# Designing an antibody against a Bacillaceae phage protein

Target, a phage protein from Bacillaceae: MNEIFTDYGIAIHEKDGRYFYTTDSGWFVSRDVTFEITKAEAEKAQLNAQEAYIILMKYERLGKYKF

Starting antibody Fv, numbered sequentially along each chain: VH: EVQLVESGGGLVQPGGSLRLSCAASGFLIPFGAIHWVRQAPGKGLEWLGEINLVRLKTDYADSVKGRFTISADTSKNTAYLQMNSLRAEDTAVYYCARKQRVSGGGFRIYWGQGTLVTVSS VL: DIQMTQSPSSLSASVGDRVTITCRASQDISDDLAWYQQKPGKAPKLLIYSASTLASGVPSRFSGSGSGTDFTLTISSLQPEDFATYYCQQYDSKPYTFGQGTKVEIK

Structure prediction before any mutation:
Amino acid sequence: MNEIFTDYGIAIHEKDGRYFYTTDSGWFVSRDVTFEITKAEAEKAQLNAQEAYIILMKYERLGKYKF
Amino acid sequence: EVQLVESGGGLVQPGGSLRLSCAASGFLIPFGAIHWVRQAPGKGLEWLGEINLVRLKTDYADSVKGRFTISADTSKNTAYLQMNSLRAEDTAVYYCARKQRVSGGGFRIYWGQGTLVTVSS
Amino acid sequence: DIQMTQSPSSLSASVGDRVTITCRASQDISDDLAWYQQKPGKAPKLLIYSASTLASGVPSRFSGSGSGTDFTLTISSLQPEDFATYYCQQYDSKPYTFGQGTKVEIK
């Protein structure tokens, strides 16, 4: 995967036209979680921390990852 | 640069209450969890609990459950530890800590400097 | 709660010595084990996580091994700056728990 963005504690990766959001799992020491997002969401997450947080909350509510 | 700064420690009588603050700068606290850890003088480390603002969830160690409450004010980028019904054995240096992802797939754990709470008559 | 037991509780060694500290968990924690160094008056510093992964900026003389219940921190050639107390911590399940610590003194 290609890391195309990292800021405010998240990263965006791209592979073969697919986009992935990586965030801290909330564990004290280790373990990130990664889930696939749309291209539009990847672009929004890179705008600022608030847009990135909105996307994170969406995927939390959808149950795409666990903290 | 990323910093955590604890404040609010001091001397308090048994049965009293105290609120500690953990002010964050250089990151936004909603993106993960803030943990509280204490160390009694000459003793080891004890994890007390955490707040995760994405899940809107707190968790506590049994030793403090029911007496301590962890909260946050996202507008002030600050987490809090409310300590009630304090006992002599709660005397310790209190730290807040947070894991922060950095570029290239690494991370760092940031700790505050610690704030001393002394519970005695 | 998962109990973490460190051994020894203290040791003295000379510069250049190989130092080994063990940590035993009361139940299987897979590789969810971290090691910290703490110097007097300072917050702990992460050395090792996932039982064997060296944290960024930590000298290569530090290494970790083990999985399940038995874990080891090794300092291959002790240096004067390694005078500290060392803690293991499990993060497999809450509450996250620390070992009682191992104090390393330089002769």

All structures and binding effects here are computational predictions, not experimental measurements.

## Heavy CDR3 and the loops around it

Is the heavy Gln100Arg/Arg101Lys/Ser103Asn/Gly104Arg variant predicted to outperform the starting design at binding?

Result: No, they perform alike. Neither settles into a reliable pose, so no contacts can show what the extra positive charge in CDR3 does. The starting design remains the current lead.

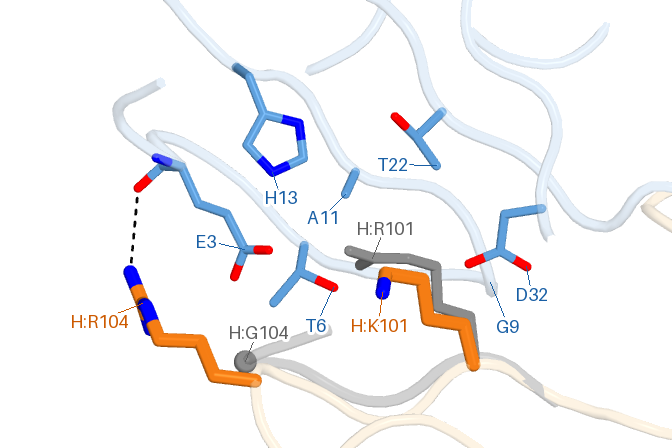
Heavy Arg101Lys and Gly104Arg near target Glu3, Thr6 and Asp32, with old side chains gray, new ones orange and target residues blue. Dashes in these pictures mark polar contacts in a single prediction; a bond that most other predictions lack is treated as absent in the text.

How should heavy Lys99His with light Asp32Glu rank against the current lead in predicted binding?

Result: Level with it. Trading a charge for a ring in heavy CDR3 and lengthening an acid in light CDR1 leaves the pose uncertain. Neither mutation is kept.

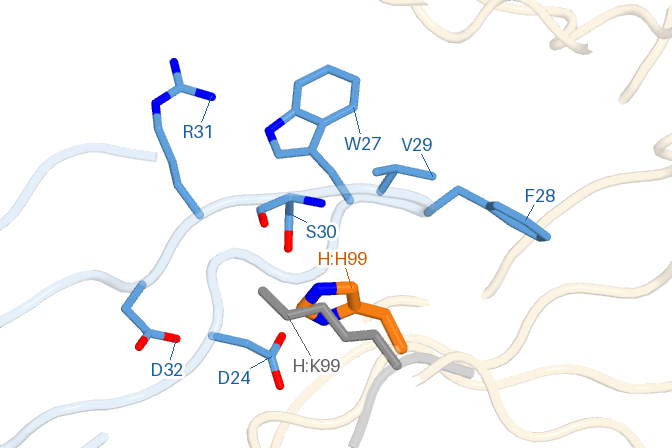
Heavy Lys99His with target Asp24, Trp27, Phe28 and Asp32.

Does heavy Val54Pro/Arg101Ile leave predicted binding better or worse?

Result: Better, and this variant becomes the current lead. A well-defined pose appears. Heavy Pro54, in CDR2, packs against target Leu56 and Phe67, while heavy Ile101 lies against target Gly9, Thr22, Thr23 and Asp32. Both surfaces offer nonpolar atoms that plausibly suit compact, greasy side chains, though the two mutations' contributions cannot be separated.

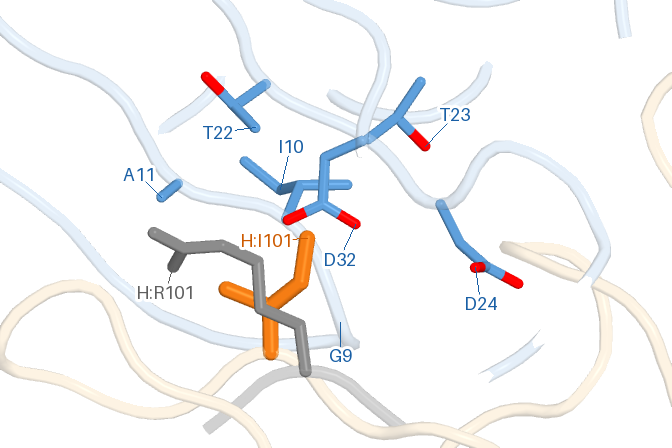
Heavy Arg101Ile with target Gly9, Thr22, Thr23 and Asp32.

Can you say whether the modelled antibody attaches better after heavy Ala33His/Ile101Ser?

Result: No, it attaches less well, and the pose becomes uncertain again. In the current lead, heavy Ala33 of CDR1 touches target Gly26 and hydrogen-bonds through its backbone to target Asp24. Histidine may crowd that close approach, while serine gives up most of isoleucine's packing surface.

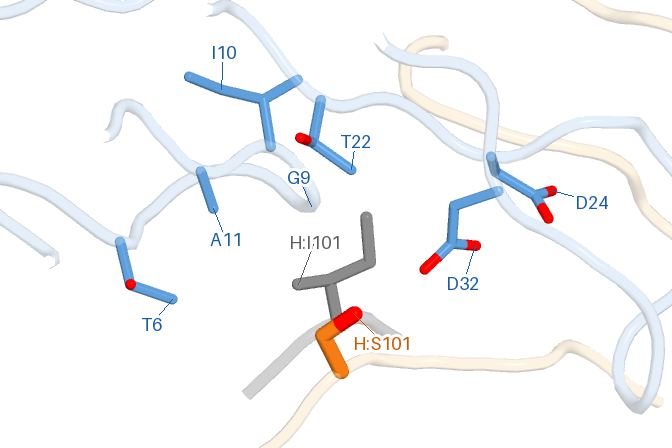
Heavy Ile101Ser, laid onto the earlier design's pose, with target Gly9, Thr22 and Asp32.

Does heavy Leu28Ile/Ala33Leu/Lys99Phe/Gln100Ser make a better binder in the model?

Result: No, a worse one, with no dependable pose. Heavy Leu28 and Gln100 only graze the target, but heavy Lys99 forms salt bridges with target Asp24 and Asp32, which phenylalanine cannot do. That loss, or the added bulk at heavy 33, may be responsible.

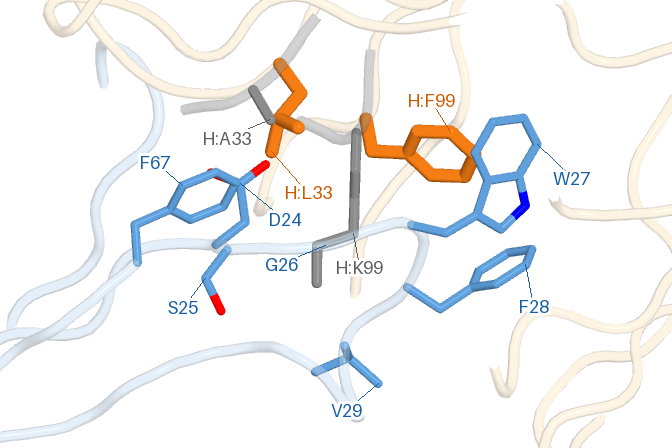
Heavy Lys99Phe and Ala33Leu with target Asp24, Gly26 and Phe28.

Is heavy Ile101Leu/Gly105Arg expected to enhance or reduce affinity?

Result: Neither, so the current lead stays. Heavy Leu101 keeps isoleucine's partners and adds target Ile10. Heavy Arg105 reaches target His13, where glycine only brushed target Glu3. Meanwhile heavy His35 and Trp47 lose target Trp27, so gains and losses may cancel.

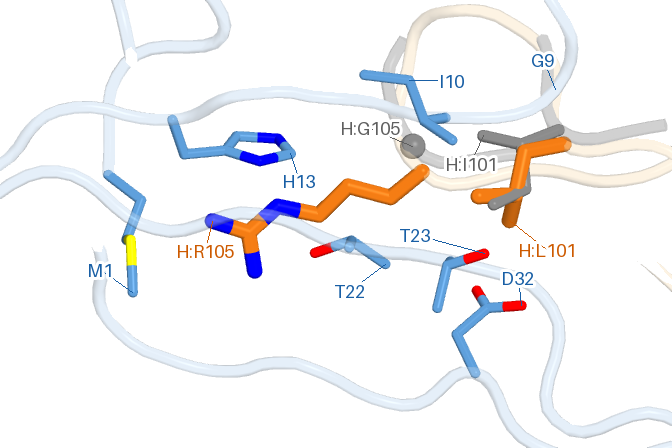
Heavy Ile101Leu and Gly105Arg with target Ile10, His13 and Thr22.

## Where the heavy and light chains meet

Is heavy Ile109Leu with light Tyr96Pro predicted to outperform the current lead?

Result: Yes, it outperforms, and both mutations carry forward. Heavy Leu109, in CDR3, packs against target Phe28 as isoleucine did. Light Pro96 gives up tyrosine's contact with target Trp27, which light Lys94 now touches, and heavy Lys99 gains contacts with target Val29 and the backbone of Arg31. Removing a bulky ring may let this target loop settle between the chains.

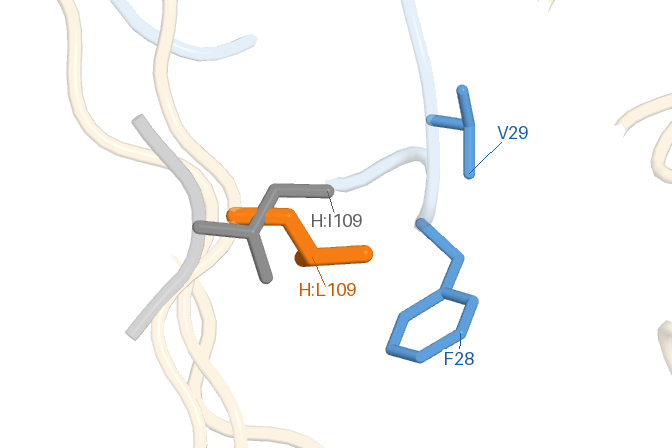
Heavy Ile109Leu with target Phe28 and Val29.

Where should heavy Ala33Glu/His35Phe rank against the current lead in predicted binding?

Result: Below it. Heavy Glu33 loses the backbone hydrogen bond to target Asp24. Heavy Phe35 packs against target Trp27 and Phe28 but cannot make histidine's hydrogen bond to the backbone of target Gly26. The added packing apparently fails to offset these losses.

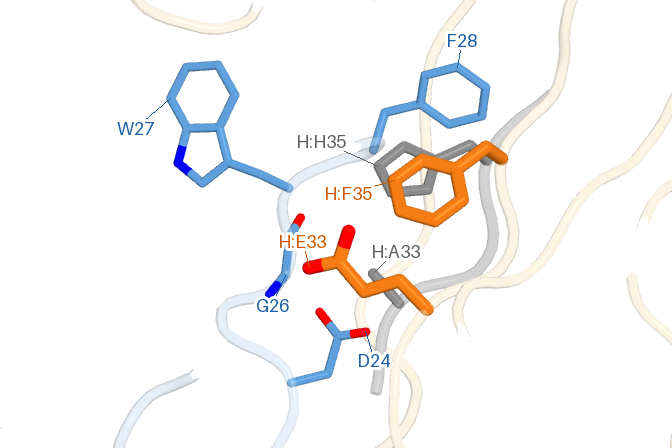
Heavy Ala33Glu and His35Phe with target Asp24, Gly26, Trp27 and Phe28.

## The heavy loops and their partners

Is modelled binding better or worse with heavy Asn52Gly/Arg55Asn/Leu56Gly/Lys99His?

Result: Better, and all four join the current lead. In CDR2, heavy Gly52 drops a hydrogen bond to the backbone of target Ser25, heavy Asn55 replaces a salt bridge to target Glu60 with a hydrogen bond, and heavy 56 has no stable contact before or after. Heavy His99 trades lysine's salt bridges for packing against target Asp24 and Ser30.

Elsewhere, heavy Trp47 gains target Phe28, and heavy Glu50 bonds to the backbone of target Trp27. A trimmer CDR2 may allow a fit worth more than the lost charge pairs. Heavy Lys99His brought no gain in its earlier pairing, so any benefit probably depends on context.

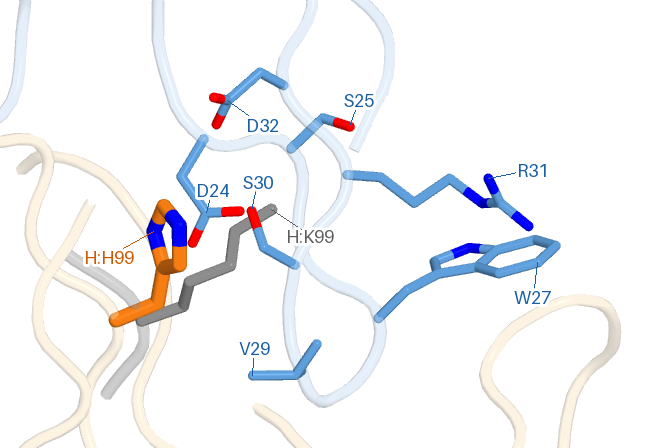
Heavy Lys99His with target Asp24, Ser30 and Asp32.

Would you expect the antibody to attach better after heavy Pro30Ile/His99Pro?

Result: No, it is predicted to attach far less well. Heavy Ile30 retains proline's contact with target Tyr53, but heavy Pro99 only skims target Asp24, Trp27 and Phe28. The hydrogen bonds from heavy Glu50 and Asn55 also vanish. Proline at heavy 99 may distort the base of CDR3 as well as removing a polar side chain.

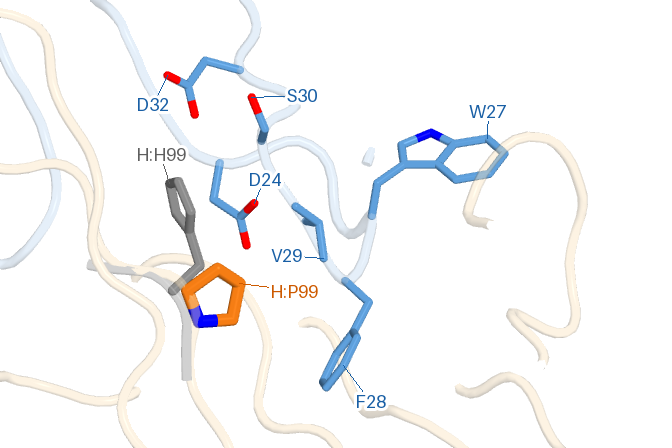
Heavy His99Pro with target Asp24, Trp27 and Phe28.

Does heavy Phe31Gly with light Asp92Glu make a better predicted binder?

Result: No, it is about the same and is not kept. Heavy Phe31 packs among target Tyr8, Ile10, Ala49, Ala52, Tyr53 and Leu56, and glycine gives up nearly all of this. However, heavy Pro30 picks up target Tyr8 and Ile10, and heavy Gly32 bonds to the backbone of target Asp24, so CDR1 may compensate by rearranging. Light 92 stays peripheral with either acid.

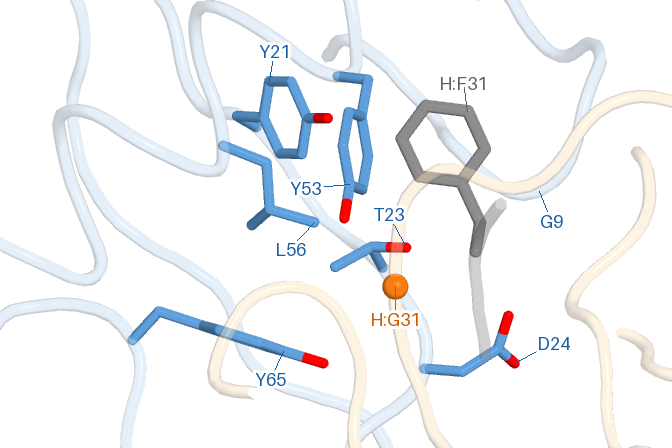
Heavy Phe31Gly with target Thr23, Asp24, Tyr53 and Leu56.

Is heavy Ala33Glu/Ile51Trp expected to raise or lower affinity?

Result: It is expected to lower it greatly. Heavy Glu33 loses alanine's contact with target Phe67 and puts a negative charge beside target Asp24, where repulsion is likely. Heavy Trp51 finds no lasting partner, whereas isoleucine at least brushed target Phe67.

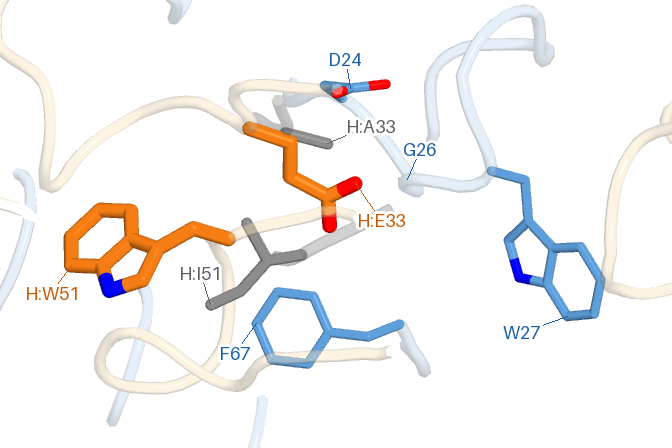
Heavy Ala33Glu and Ile51Trp with target Asp24, Gly26 and Phe67.

## Heavy CDR1 and light CDR3

Does heavy Phe31Tyr with light Tyr91Phe outperform the current lead in predicted binding?

Result: No, it underperforms by a wide margin. Heavy Tyr31 keeps only target Ala49 and Tyr53 from phenylalanine's pocket. Light Phe91 touches target Val29 and Ser30 but loses target Phe28 and the backbone hydrogen bond to target Arg31. Since glycine was tolerated at heavy 31, a poorly accommodated hydroxyl may cost more than a missing ring, though the light mutation could equally be responsible.

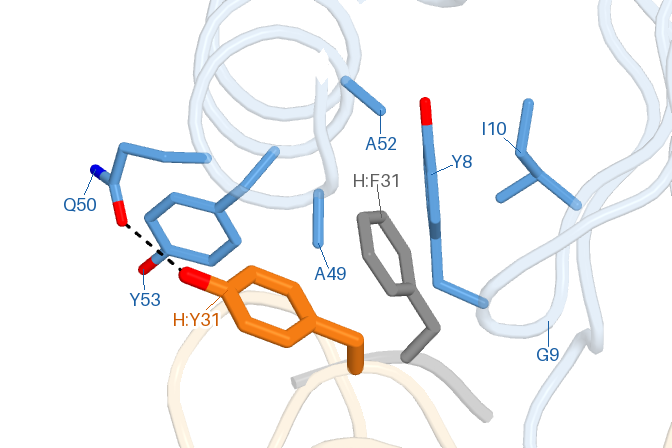
Heavy Phe31Tyr with target Tyr8, Ile10, Ala49 and Tyr53.

How should heavy Pro30Phe/Gly52Val/Leu109Ile with light Tyr91Leu rank in predicted binding?

Result: Below the current lead. Heavy Phe30 and Ile109 keep their predecessors' partners, and heavy Val52 packs against target Phe67. Light Leu91 keeps its backbone hydrogen bond but loses target Phe28, as does heavy Trp47. A looser hold on that ring is one plausible cause.

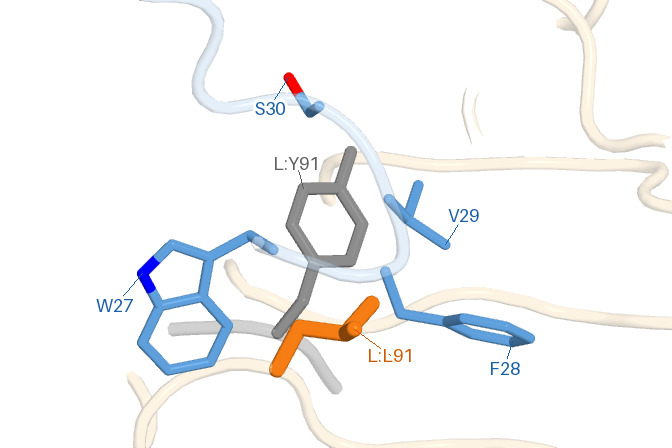
Light Tyr91Leu with target Trp27, Phe28, Val29 and Ser30.

Does light Pro95Leu leave the modelled antibody binding better or worse?

Result: Better, and the mutation enters the current lead. Neither residue touches the target consistently, so the effect appears indirect. Replacing a rigid proline may reshape light CDR3 and shift its neighbours. Heavy His99 gains a hydrogen bond to the backbone of target Trp27 as heavy Glu50 loses one, and heavy Pro54 gains target Phe67.

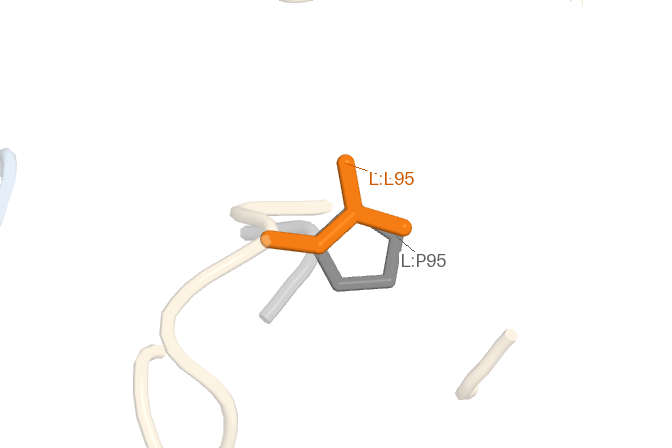
Light Pro95Leu, with no target residue close enough to be drawn.

## Heavy CDR3 and the target's acidic residues

Can you tell whether the modelled antibody attaches better after heavy Pro30Tyr/Asn55Arg/His99Arg/Ser103Arg?

Result: No, it attaches far less well. Heavy Tyr30 still meets target Tyr53, heavy Arg55 forms a salt bridge with target Glu60, and heavy Arg99 forms others with target Asp24 and Asp32. Yet histidine's hydrogen bonds to the backbone of target Trp27 and Phe28 disappear, as does the bond from heavy Ser103 to target Glu3. The shorter side chains' fit seems to matter more than charge pairing.

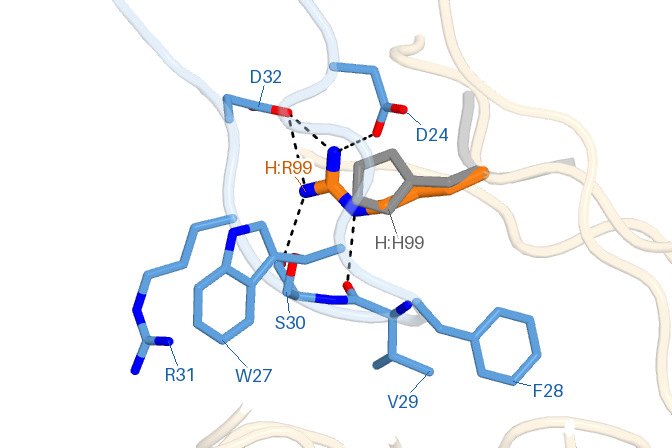
Heavy His99Arg with target Asp24, Trp27, Phe28 and Asp32.

Does heavy Pro54Val/Gly56Leu/His99Arg/Ile101Arg make a better binder in the predictions?

Result: No, a much worse one. Heavy Val54 loses target Phe67, and heavy Leu56 finds no stable partner. Heavy Arg99 again trades histidine's hydrogen bonds for salt bridges. Heavy Arg101 pairs with target Glu3 and Asp32 but abandons target Gly9, Ile10, Thr22 and Thr23. Stripping water from charged groups is costly, and these pairs may not repay the lost packing.

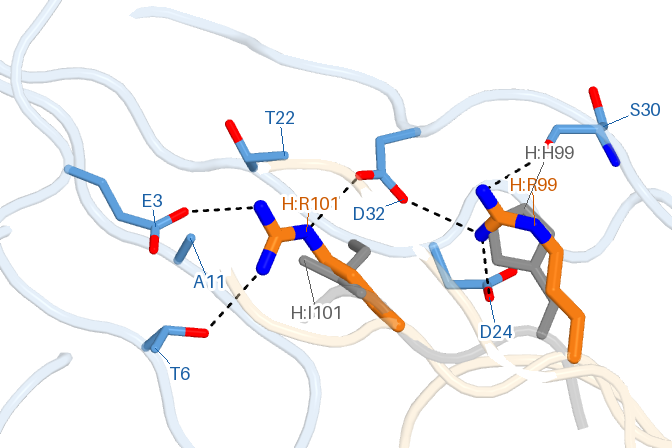
Heavy Ile101Arg and His99Arg with target Glu3, Asp24 and Asp32.

Is heavy Ile101Leu with light Asp92Gly expected to be affinity-enhancing or affinity-reducing?

Result: Expected to be reducing. Heavy Leu101 retains only target Thr22 and Asp32, and heavy His99 stops packing against target Asp32. Light Gly92 loses a faint contact with target Trp27. Leucine packed well at heavy 101 earlier, so its fit may depend on the surrounding loops, or the light glycine may be the cause.

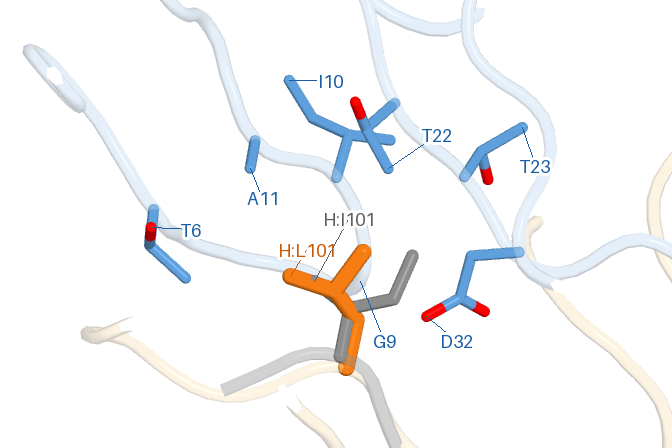
Heavy Ile101Leu with target Gly9, Ile10, Thr22 and Asp32.

## What this target wants from a binder

The best design carries heavy Asn52Gly/Val54Pro/Arg55Asn/Leu56Gly/Lys99His/Arg101Ile/Ile109Leu and light Pro95Leu/Tyr96Pro. It has a well-defined modelled interface and is predicted to bind far better than the starting design.

Final sequence: VH: EVQLVESGGGLVQPGGSLRLSCAASGFLIPFGAIHWVRQAPGKGLEWLGEIGLPNGKTDYADSVKGRFTISADTSKNTAYLQMNSLRAEDTAVYYCARHQIVSGGGFRLYWGQGTLVTVSS VL: DIQMTQSPSSLSASVGDRVTITCRASQDISDDLAWYQQKPGKAPKLLIYSASTLASGVPSRFSGSGSGTDFTLTISSLQPEDFATYYCQQYDSKLPTFGQGTKVEIK

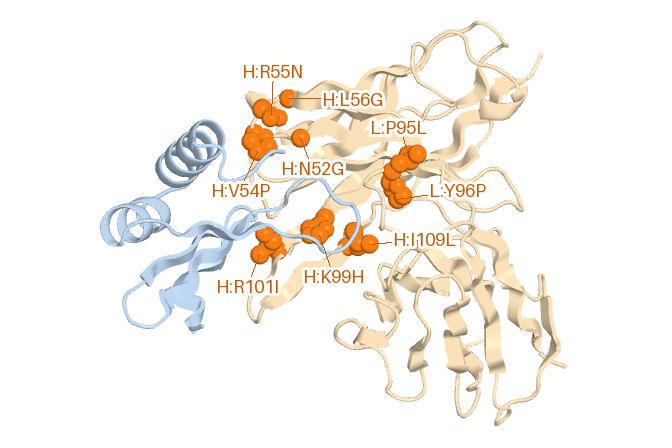
The final complex, with the target pale blue, the antibody pale orange and side chains that differ from the start as orange spheres.

The predictions favor a largely nonpolar cradle for target Phe28, built from heavy His35, Val37, Trp47, Ala97, Leu109 and Trp111 and light Pro96. Light Tyr91 and Lys94 hold the same target loop, and leucine at light 95 appears to help indirectly.

In heavy CDR3, they favor a compact hydrogen-bonding histidine at 99 and a branched hydrophobic residue at 101, preferably isoleucine. Heavy Ser103 supplies a hydrogen bond to target Glu3. Heavy CDR1 does best with a small alanine at 33, and its Phe31 fills a hydrophobic pocket, although a variant lacking that ring held level. In heavy CDR2, the favored set is glycine at 52 and 56, proline at 54 against target Leu56 and Phe67, and asparagine at 55 facing target Glu60.

The predictions argue against bulk or negative charge at heavy 33, proline at heavy 99, and arginines at heavy 99 and 101, even though these form salt bridges. Most of these preferences come from combined mutations, but together they favor close fit and well-placed hydrogen bonds over added charge.